# Substitutions in a minibinder against a Micrarchaeota acetyltransferase

The target was an acetyltransferase from unclassified Candidatus Micrarchaeota, or possibly one domain of it.

Target sequence: MTSIGKNQRVSASVSFQCKNLSIGDNCVIHDRVTFLGDEITIGDNVWIGQDAVLDGTGGLVIDDNVTIGIRACIFTHAGTKGFMLKKAPVKIGDYAWLMSGVTVNPGVKIGRDARVLNNALVTKDVDEASVASGAPAVVTGRVPEKERLSRVLKPQQS

Starting minibinder sequence: GDLTDEQIKAIAKDIASVMPEEDRRVIIKALLKATKKSDDFEEIMDLMREDIPEDVFDSGGIIIEEIVLAVLYKR

The two are predicted to dock like this:
Amino acid sequence: MTSIGKNQRVSASVSFQCKNLSIGDNCVIHDRVTFLGDEITIGDNVWIGQDAVLDGTGGLVIDDNVTIGIRACIFTHAGTKGFMLKKAPVKIGDYAWLMSGVTVNPGVKIGRDARVLNNALVTKDVDEASVASGAPAVVTGRVPEKERLSRVLKPQQS
Amino acid sequence: GDLTDEQIKAIAKDIASVMPEEDRRVIIKALLKATKKSDDFEEIMDLMREDIPEDVFDSGGIIIEEIVLAVLYKR
Repeated sequence: MTSIGKNQRVSASVSFQCKNLSIGDNCVIHDRVTFLGDEITIGDNVWIGQDAVLDGTGGLVIDDNVTIGIRACIFTHAGTKGFMLKKAPVKIGDYAWLMSGVTVNPGVKIGRDARVLNNALVTKDVDEASVASGAPAVVTGRVPEKERLSRVLKPQQS
Repeated sequence: GDLTDEQIKAIAKDIASVMPEEDRRVIIKALLKATKKSDDFEEIMDLMREDIPEDVFDSGGIIIEEIVLAVLYKR
């Protein structure tokens, strides 16, 4: 079951391969984004860049006002030797920004206002308002207070 | 900050690797100029929007914002 809210901008090239997908209002979903797995819940005002892969096999929750960068990959399952499947949910807090090329491992919680810099590999939780970078990602600083609870990307104007 | 022009250029090249080379050059030139004038994200974005053709800026989308933030957070 796929449920999509109002005022969406969803590319025709998006692949909907998720059993249960819920997307709120005012979202922008760019070319070639793939939703796969079992359960994905996405809030309002979410921006998802081209070629991102969002895996709901272990459950994925993305809160309101989140930005997911180009080619970002969020995994909620992993294969082990012998192709056994390990599942663990991921939660992305509101106003978080996973920049382009970021990979999130299963079981990670990313807090409100967190900013995960380009190409980082997130293997552990990222606390609220933290700036995280690297592979594996480590916290390198704090999001300035003036930038919190706001979307850096402005709504597109036609 | 304390980043050199070459360090800023390297950050931009890494993040904008998916963009055409000509567009990357335009963005890098604007970035070096704007980051010399300001440490403020919004001001840098305004300056870059003035120096980058609208079609390049629009096609760069989130990449340009990410480059600017990466530079500011590494200063």

All structures and effects on binding described here were computed, so they are plausible predictions rather than measurements.

## Trial 1: Y73I

Binder Y73, on helix 4, hydrogen-bonded to target R115 and E147 and lay against R115, L117, V131 and P144. The prediction placed Y73I below the starting design, which remained the parent, the best design so far. The variant could not be positioned reliably on the target. Isoleucine has neither the broad ring nor the hydroxyl, and probably could not serve this partly hydrophobic, partly charged patch.

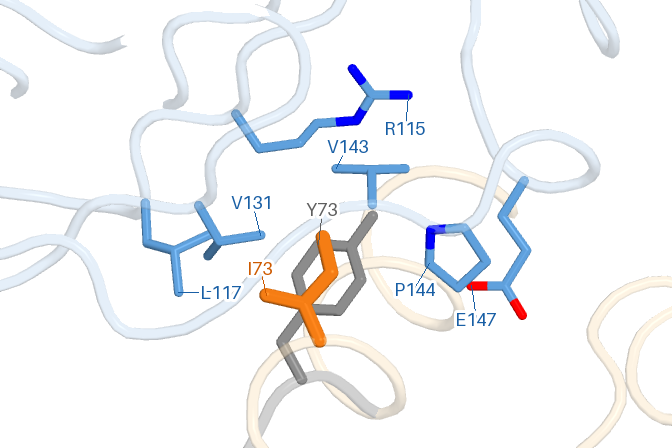
Y73I, with the old side chain in gray, the new one in orange, and target R115, L117, V131, P144 and E147 among the residues in blue. These views use one predicted model apiece and draw its polar contacts as dashes; the text goes by what most predictions agree on, which may be fewer bonds.

## Trial 2: F41V

Binder F41, on helix 3, rested against target V152. Changing it to valine tightened the predicted grip, and F41V was carried forward. The valine only grazed target E147, so new contacts did not explain the gain. Removing a bulky ring may have let the neighboring surfaces settle together more comfortably.

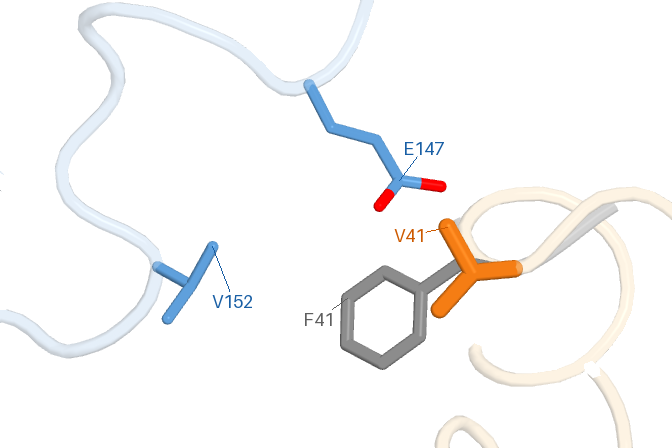
F41V beside target E147 and V152.

## Trial 3: V41P

Binder V41, in marginal contact with target E147, was next changed to proline. This variant was predicted to bind about as strongly as the parent, which was kept. Proline brushed E147 much as valine had. Position 41 lies at the start of helix 3, where the constrained backbone of proline is usually tolerated, and that may be why it cost nothing.

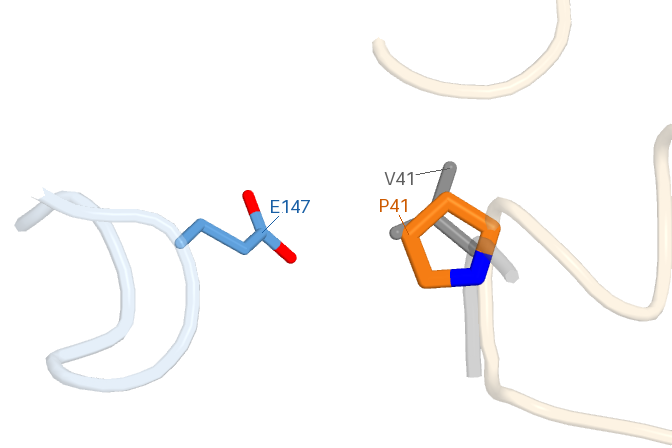
V41P near target E147.

## Trial 4: E65S

On helix 4, binder E65 lay against target W97 and V152. E65S was a predicted loss for binding, and the parent stayed. No dependable binding mode emerged. Glutamate carries two methylene groups beneath its charge that can cover an aromatic surface, and serine was probably too short to do the same for W97.

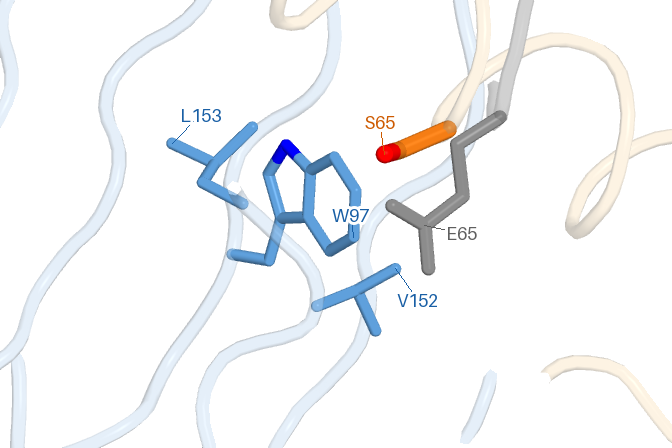
E65S with target W97, V152 and L153.

## Trial 5: I62K+L69A

Both substitutions fell on helix 4, where binder I62 touched target W47, I70, W97 and L153, and binder L69 touched target W97 and M99. The pair ranked below the parent in the prediction and was dropped. Its placement on the target was uncertain. Lysine brought charge to a hydrophobic surface while alanine withdrew nonpolar bulk, and either could have been responsible.

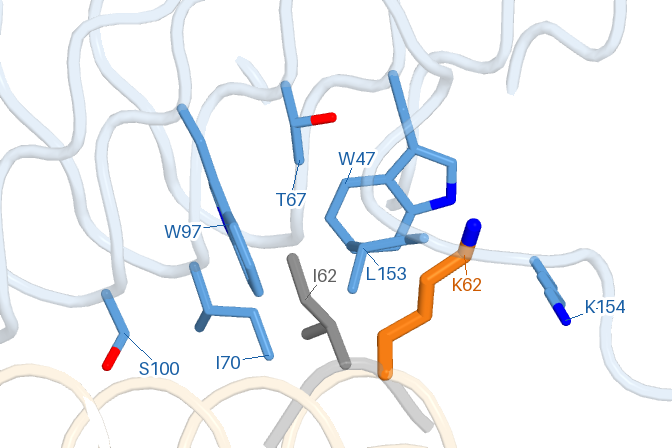
I62K among target residues including W47, I70, W97 and L153.

## Trial 6: E66D

Binder E66, in the middle of helix 4, nestled against target W97, M99, S100 and N118. It hydrogen-bonded to W97, N118, and both the side chain and backbone of S100. Shortening it to aspartate greatly loosened the modelled grip, so E66 stayed. The model found no convincing arrangement for the complex. Since the charge was unchanged, the likely problem was reach, with the carboxylate falling short of its partners.

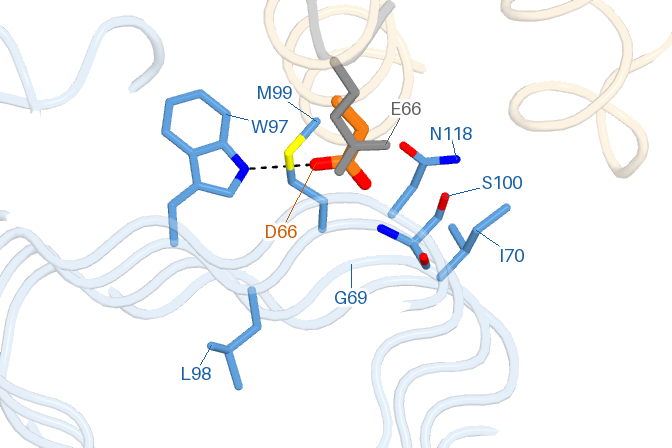
E66D with target W97, M99, S100 and N118.

## Trial 7: I15V+E65R

Binder I15, on helix 1, contacted target N118, while binder E65 leaned on target W97 and V152. With I15V+E65R, the design was expected to bind far more weakly than the parent and was set aside. Its contacts could not be assigned with confidence. Reversing the charge near target R115 may have been unfavorable, but the trimming of I15 could also have contributed.

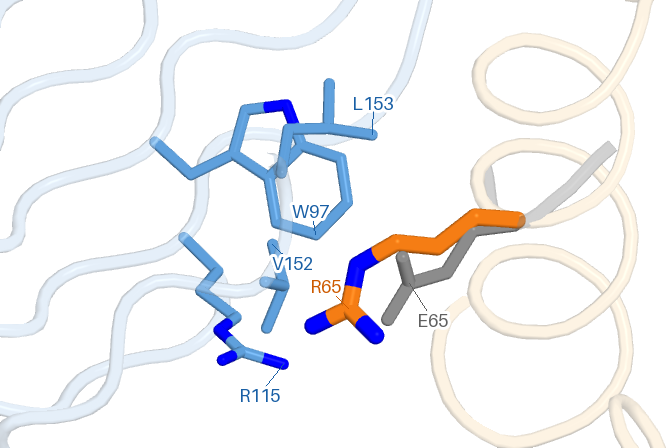
E65R overlaid on the parent's pose, with target W97, R115, V152 and L153.

## Trial 8: L69M

Binder L69 sat on the nonpolar side chains of target W97 and M99. L69M came out as a computed loss for binding and was not kept. There was no trustworthy pose to inspect. Methionine is also hydrophobic but is longer, unbranched and more flexible, which suggested that shape mattered at this position as well as hydrophobicity.

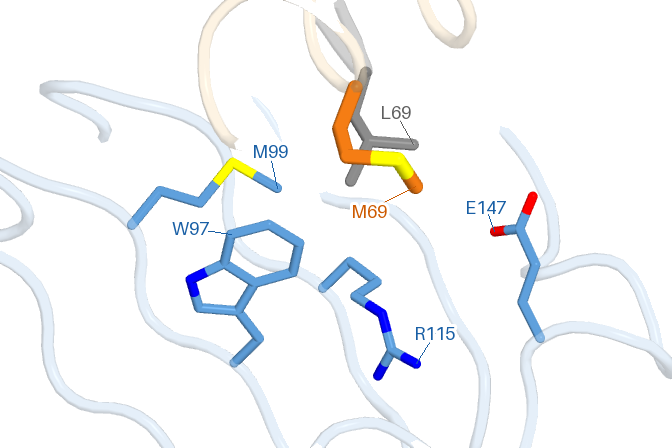
L69M near target W97, M99, R115 and E147.

## Trial 9: L69I+A70V

Binder L69 covered target W97 and M99, whereas its helix 4 neighbor A70 had no persistent partner on the target. The prediction put L69I+A70V above the parent, and both substitutions joined F41V.

Binder I69 kept the contacts of leucine, and binder V70 reached target N118. Elsewhere, binder V18 met target I70, binder M45 met target L153, and binder E65 hydrogen-bonded to the backbone of target V152. In exchange, binder I62 left target I70, and binder E66 lost its hydrogen bonds to target W97 and N118. The two β-branched residues apparently shifted the binder into a better overall fit, though neither was tested alone.

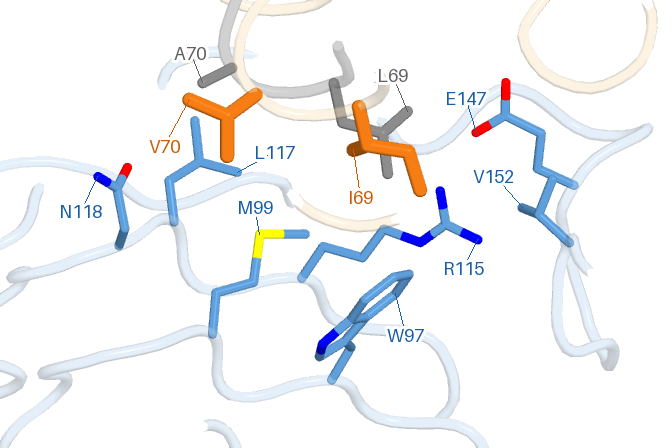
L69I+A70V with target residues including W97, M99, L117 and N118.

## Trial 10: I62A

In the new parent, binder I62 leaned on target W47. Cutting it back to alanine sharply weakened the predicted hold, and I62 was retained. The variant had no well-defined position on the target. A lone methyl group presumably could not cover the tryptophan ring. A need for hydrophobic bulk here would also fit the earlier result with I62K+L69A.

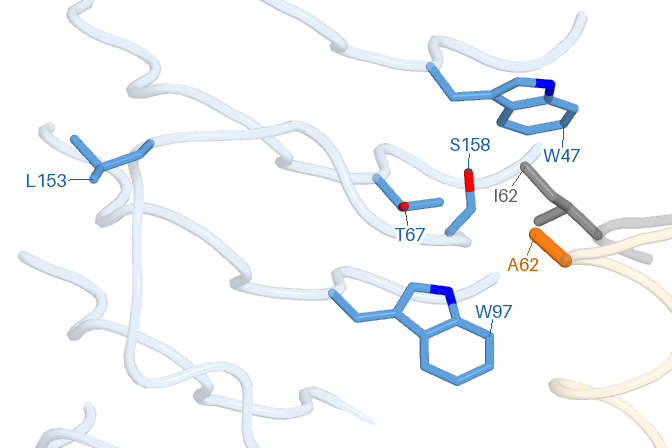
I62A with target W47, T67, W97, L153 and S158.

## Trial 11: E42W

Binder E42, on helix 3, made only glancing contact with target V152. The E42W variant was predicted to bind more weakly than the parent and was discarded. The tryptophan did spread over target K146, E147 and V152, but binder Y73 lost its hydrogen bond to target E147. The added surface at the rim may not have repaid the disturbance of an existing polar contact.

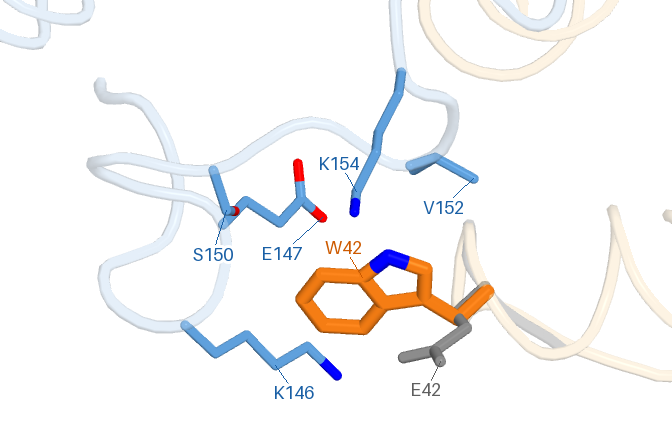
E42W beside target K146, E147, S150, V152 and K154.

## Trial 12: D14A+E66R

Binder D14, on helix 1, hydrogen-bonded to target N119. Binder E66 lay against target W97, M99 and S100 and still held its hydrogen bonds to S100. D14A+E66R was a large predicted loss for binding and went no further. No reliable complex was obtained. Alanine has no side-chain hydrogen-bonding group, and arginine puts a large donor where an acceptor had been, so both were plausible causes.

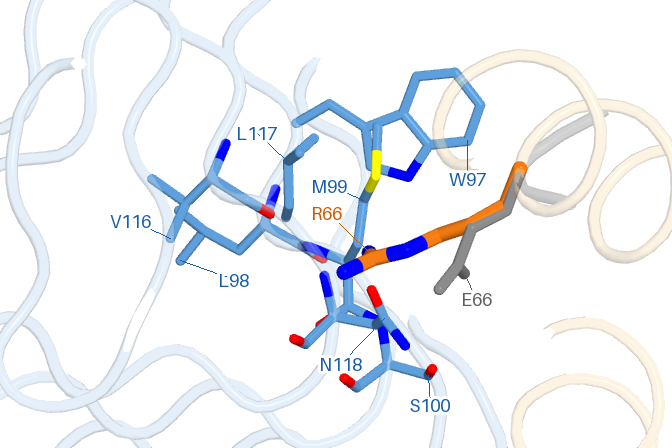
E66R superimposed on the parent's pose, with target W97, M99, S100 and N118.

## Trial 13: K74N

Near the end of helix 4, binder K74 skimmed target L117 and N118. The calculation placed K74N about level with the parent, which was left unchanged. Asparagine retained only a faint contact with L117. This peripheral position seemed to depend little on the length or charge of lysine.

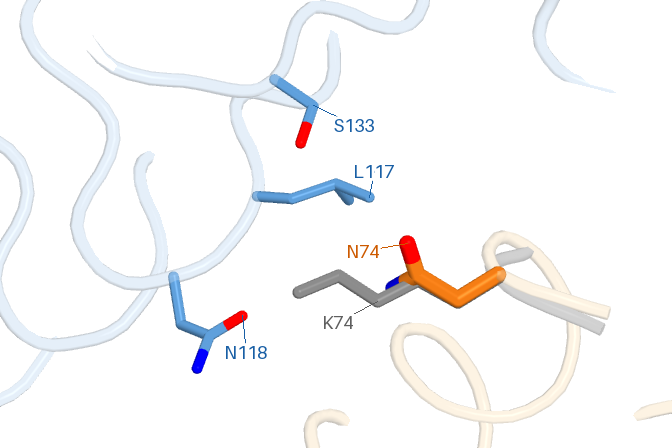
K74N near target L117, N118 and S133.

## Trial 14: D14Y

Binder D14, the hydrogen-bond partner of target N119, was now changed on its own. Tyrosine loosened the computed grip severely, so the aspartate stayed. The model did not settle on a binding mode. A large neutral ring probably suited this polar site poorly, since a small carboxylate could both accept a hydrogen bond from N119 and complement nearby target R71.

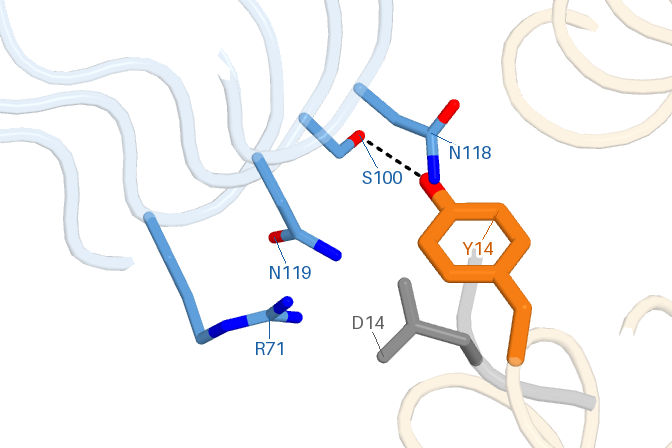
D14Y with target R71, S100, N118 and N119.

## Trial 15: V41A+E65D

Binder V41 lightly touched target E147 and V152. Binder E65 rested on target W97 and V152 and hydrogen-bonded to the backbone of V152 and L153. The V41A+E65D variant was predicted to bind much more weakly than the parent and was rejected. Its pose was too uncertain to interpret. A loss of reach at position 65 would agree with E65S, although an effect of V41A could not be excluded.

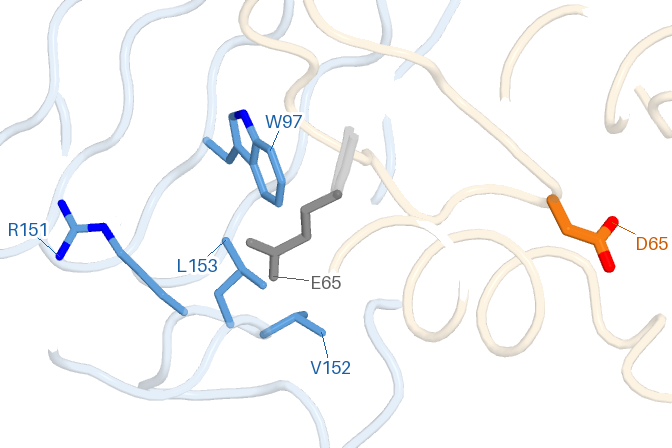
E65D laid onto the parent's pose, with target W97, R151, V152 and L153.

## Trial 16: D40N+R49T

Binder D40, in the loop before helix 3, formed a salt bridge with target K146, while binder R49, within that helix, just reached target L153. D40N+R49T was a loss for modelled binding, and the parent stood.

Neither new residue held a lasting contact. Binder D14 gained a salt bridge to target R71, and binder V18 met target Q50. However, binder M45 and Y73 parted from target L153 and P144, respectively, and binder E65 lost its hydrogen bond to the backbone of target V152. Neutralizing D40 was a plausible cause, but its effect could not be separated from that of R49T.

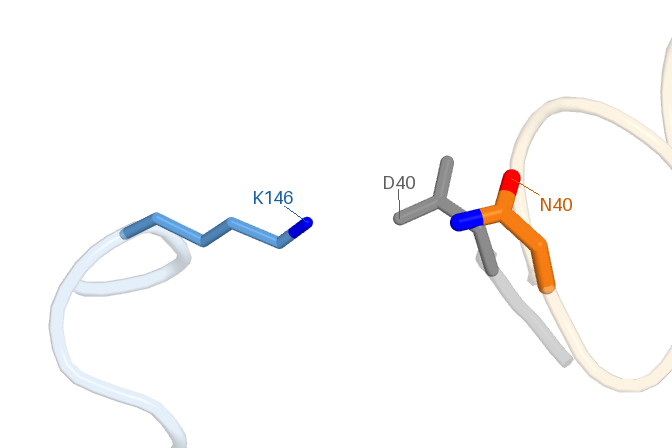
D40N beside target K146.

## Trial 17: V41P+I44V

Both positions lay on helix 3, where binder V41 grazed target E147 and V152 and binder I44 made no consistent contact with the target. The prediction placed V41P+I44V far above the parent, and both substitutions were adopted.

Binder P41 only brushed target E147, and V44 stayed clear of the target, so local contacts did not explain the gain. Farther away, binder D14 formed a salt bridge with target R71, and binder V18 and I62 picked up target Q50 and Q157, respectively. Binder M45 released target L153, and binder E65 released target V152. Altered packing within the binder may have changed how it sat on the target. V41P had been neutral in an earlier parent, which pointed to I44V or to the combination, but I44V was never tried alone.

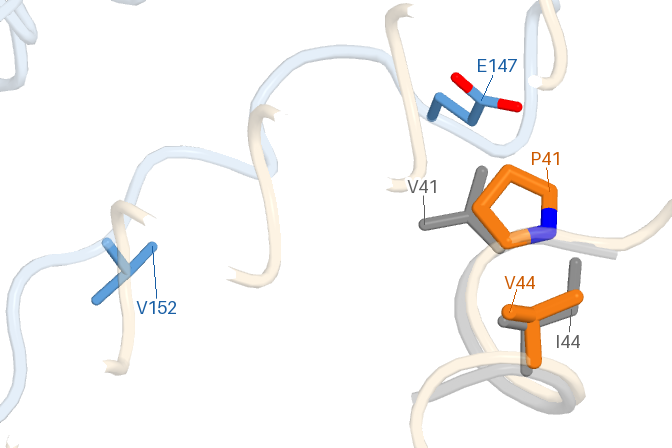
V41P+I44V with target E147 and V152.

## Trial 18: D40E+Y73F

Binder D40 still paired with target K146. Binder Y73 hydrogen-bonded to target R115 and E147, with its ring against R115, L117, V131 and P144. D40E+Y73F loosened the predicted grip, and the parent was kept.

Binder E40 preserved the salt bridge. Binder F73 touched target L117, V131 and T140 but made neither hydrogen bond, and binder K74 lost its contact with target L117. The missing hydroxyl was the likelier cause, in keeping with Y73I, although the longer acid at position 40 may have carried its own cost.

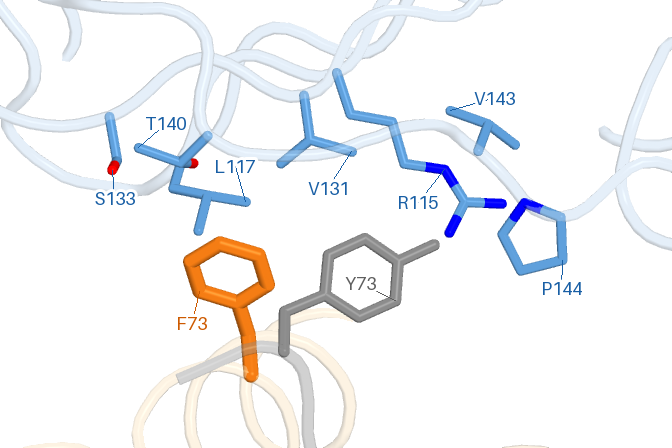
Y73F among target residues including R115, L117, V131, T140 and P144.

## The final design and what the target wants

The best design came from trial 17. It differed from the start by F41P+I44V+L69I+A70V and was predicted to bind far better, with a confidently modelled interface.

Final sequence: GDLTDEQIKAIAKDIASVMPEEDRRVIIKALLKATKKSDDPEEVMDLMREDIPEDVFDSGGIIIEEIVIVVLYKR

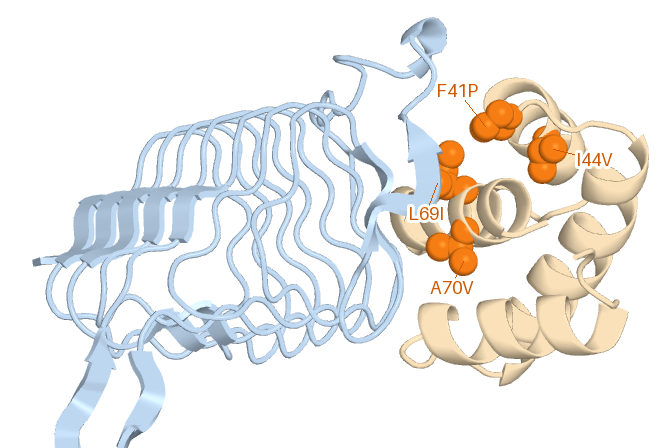
The whole final complex, with the target in pale blue, the binder in pale orange and the side chains of F41P+I44V+L69I+A70V as orange spheres.

The predictions favored an interface carried mainly by binder helix 4. Branched hydrophobic residues suited position 62 against target W47, position 69 against target W97 and M99, and position 70 against target N118, while the untested binder I63 covered target I70. Glutamate was preferred at 66, where it reached target S100, and at 65, where it lay on target W97 and finally paired with target R151. At 73, tyrosine offered both a ring for target L117, V131 and P144 and a hydroxyl for target R115 and E147.

Around that helix, the predictions favored a small acid at binder position 14, facing target R71 and N119, and probably an acid at 40, facing target K146. Helix 3 did best with compact residues, proline at 41 together with valine at 44, even though these hardly met the target. The changes to avoid were shortening the helix 4 glutamates, stripping bulk from 62, putting methionine at 69, replacing the tyrosine at 73, and placing large aromatics at 14, 41 or 42. Positive charge at 62, 65 or 66 also looked unfavorable, though it was only tested alongside other substitutions.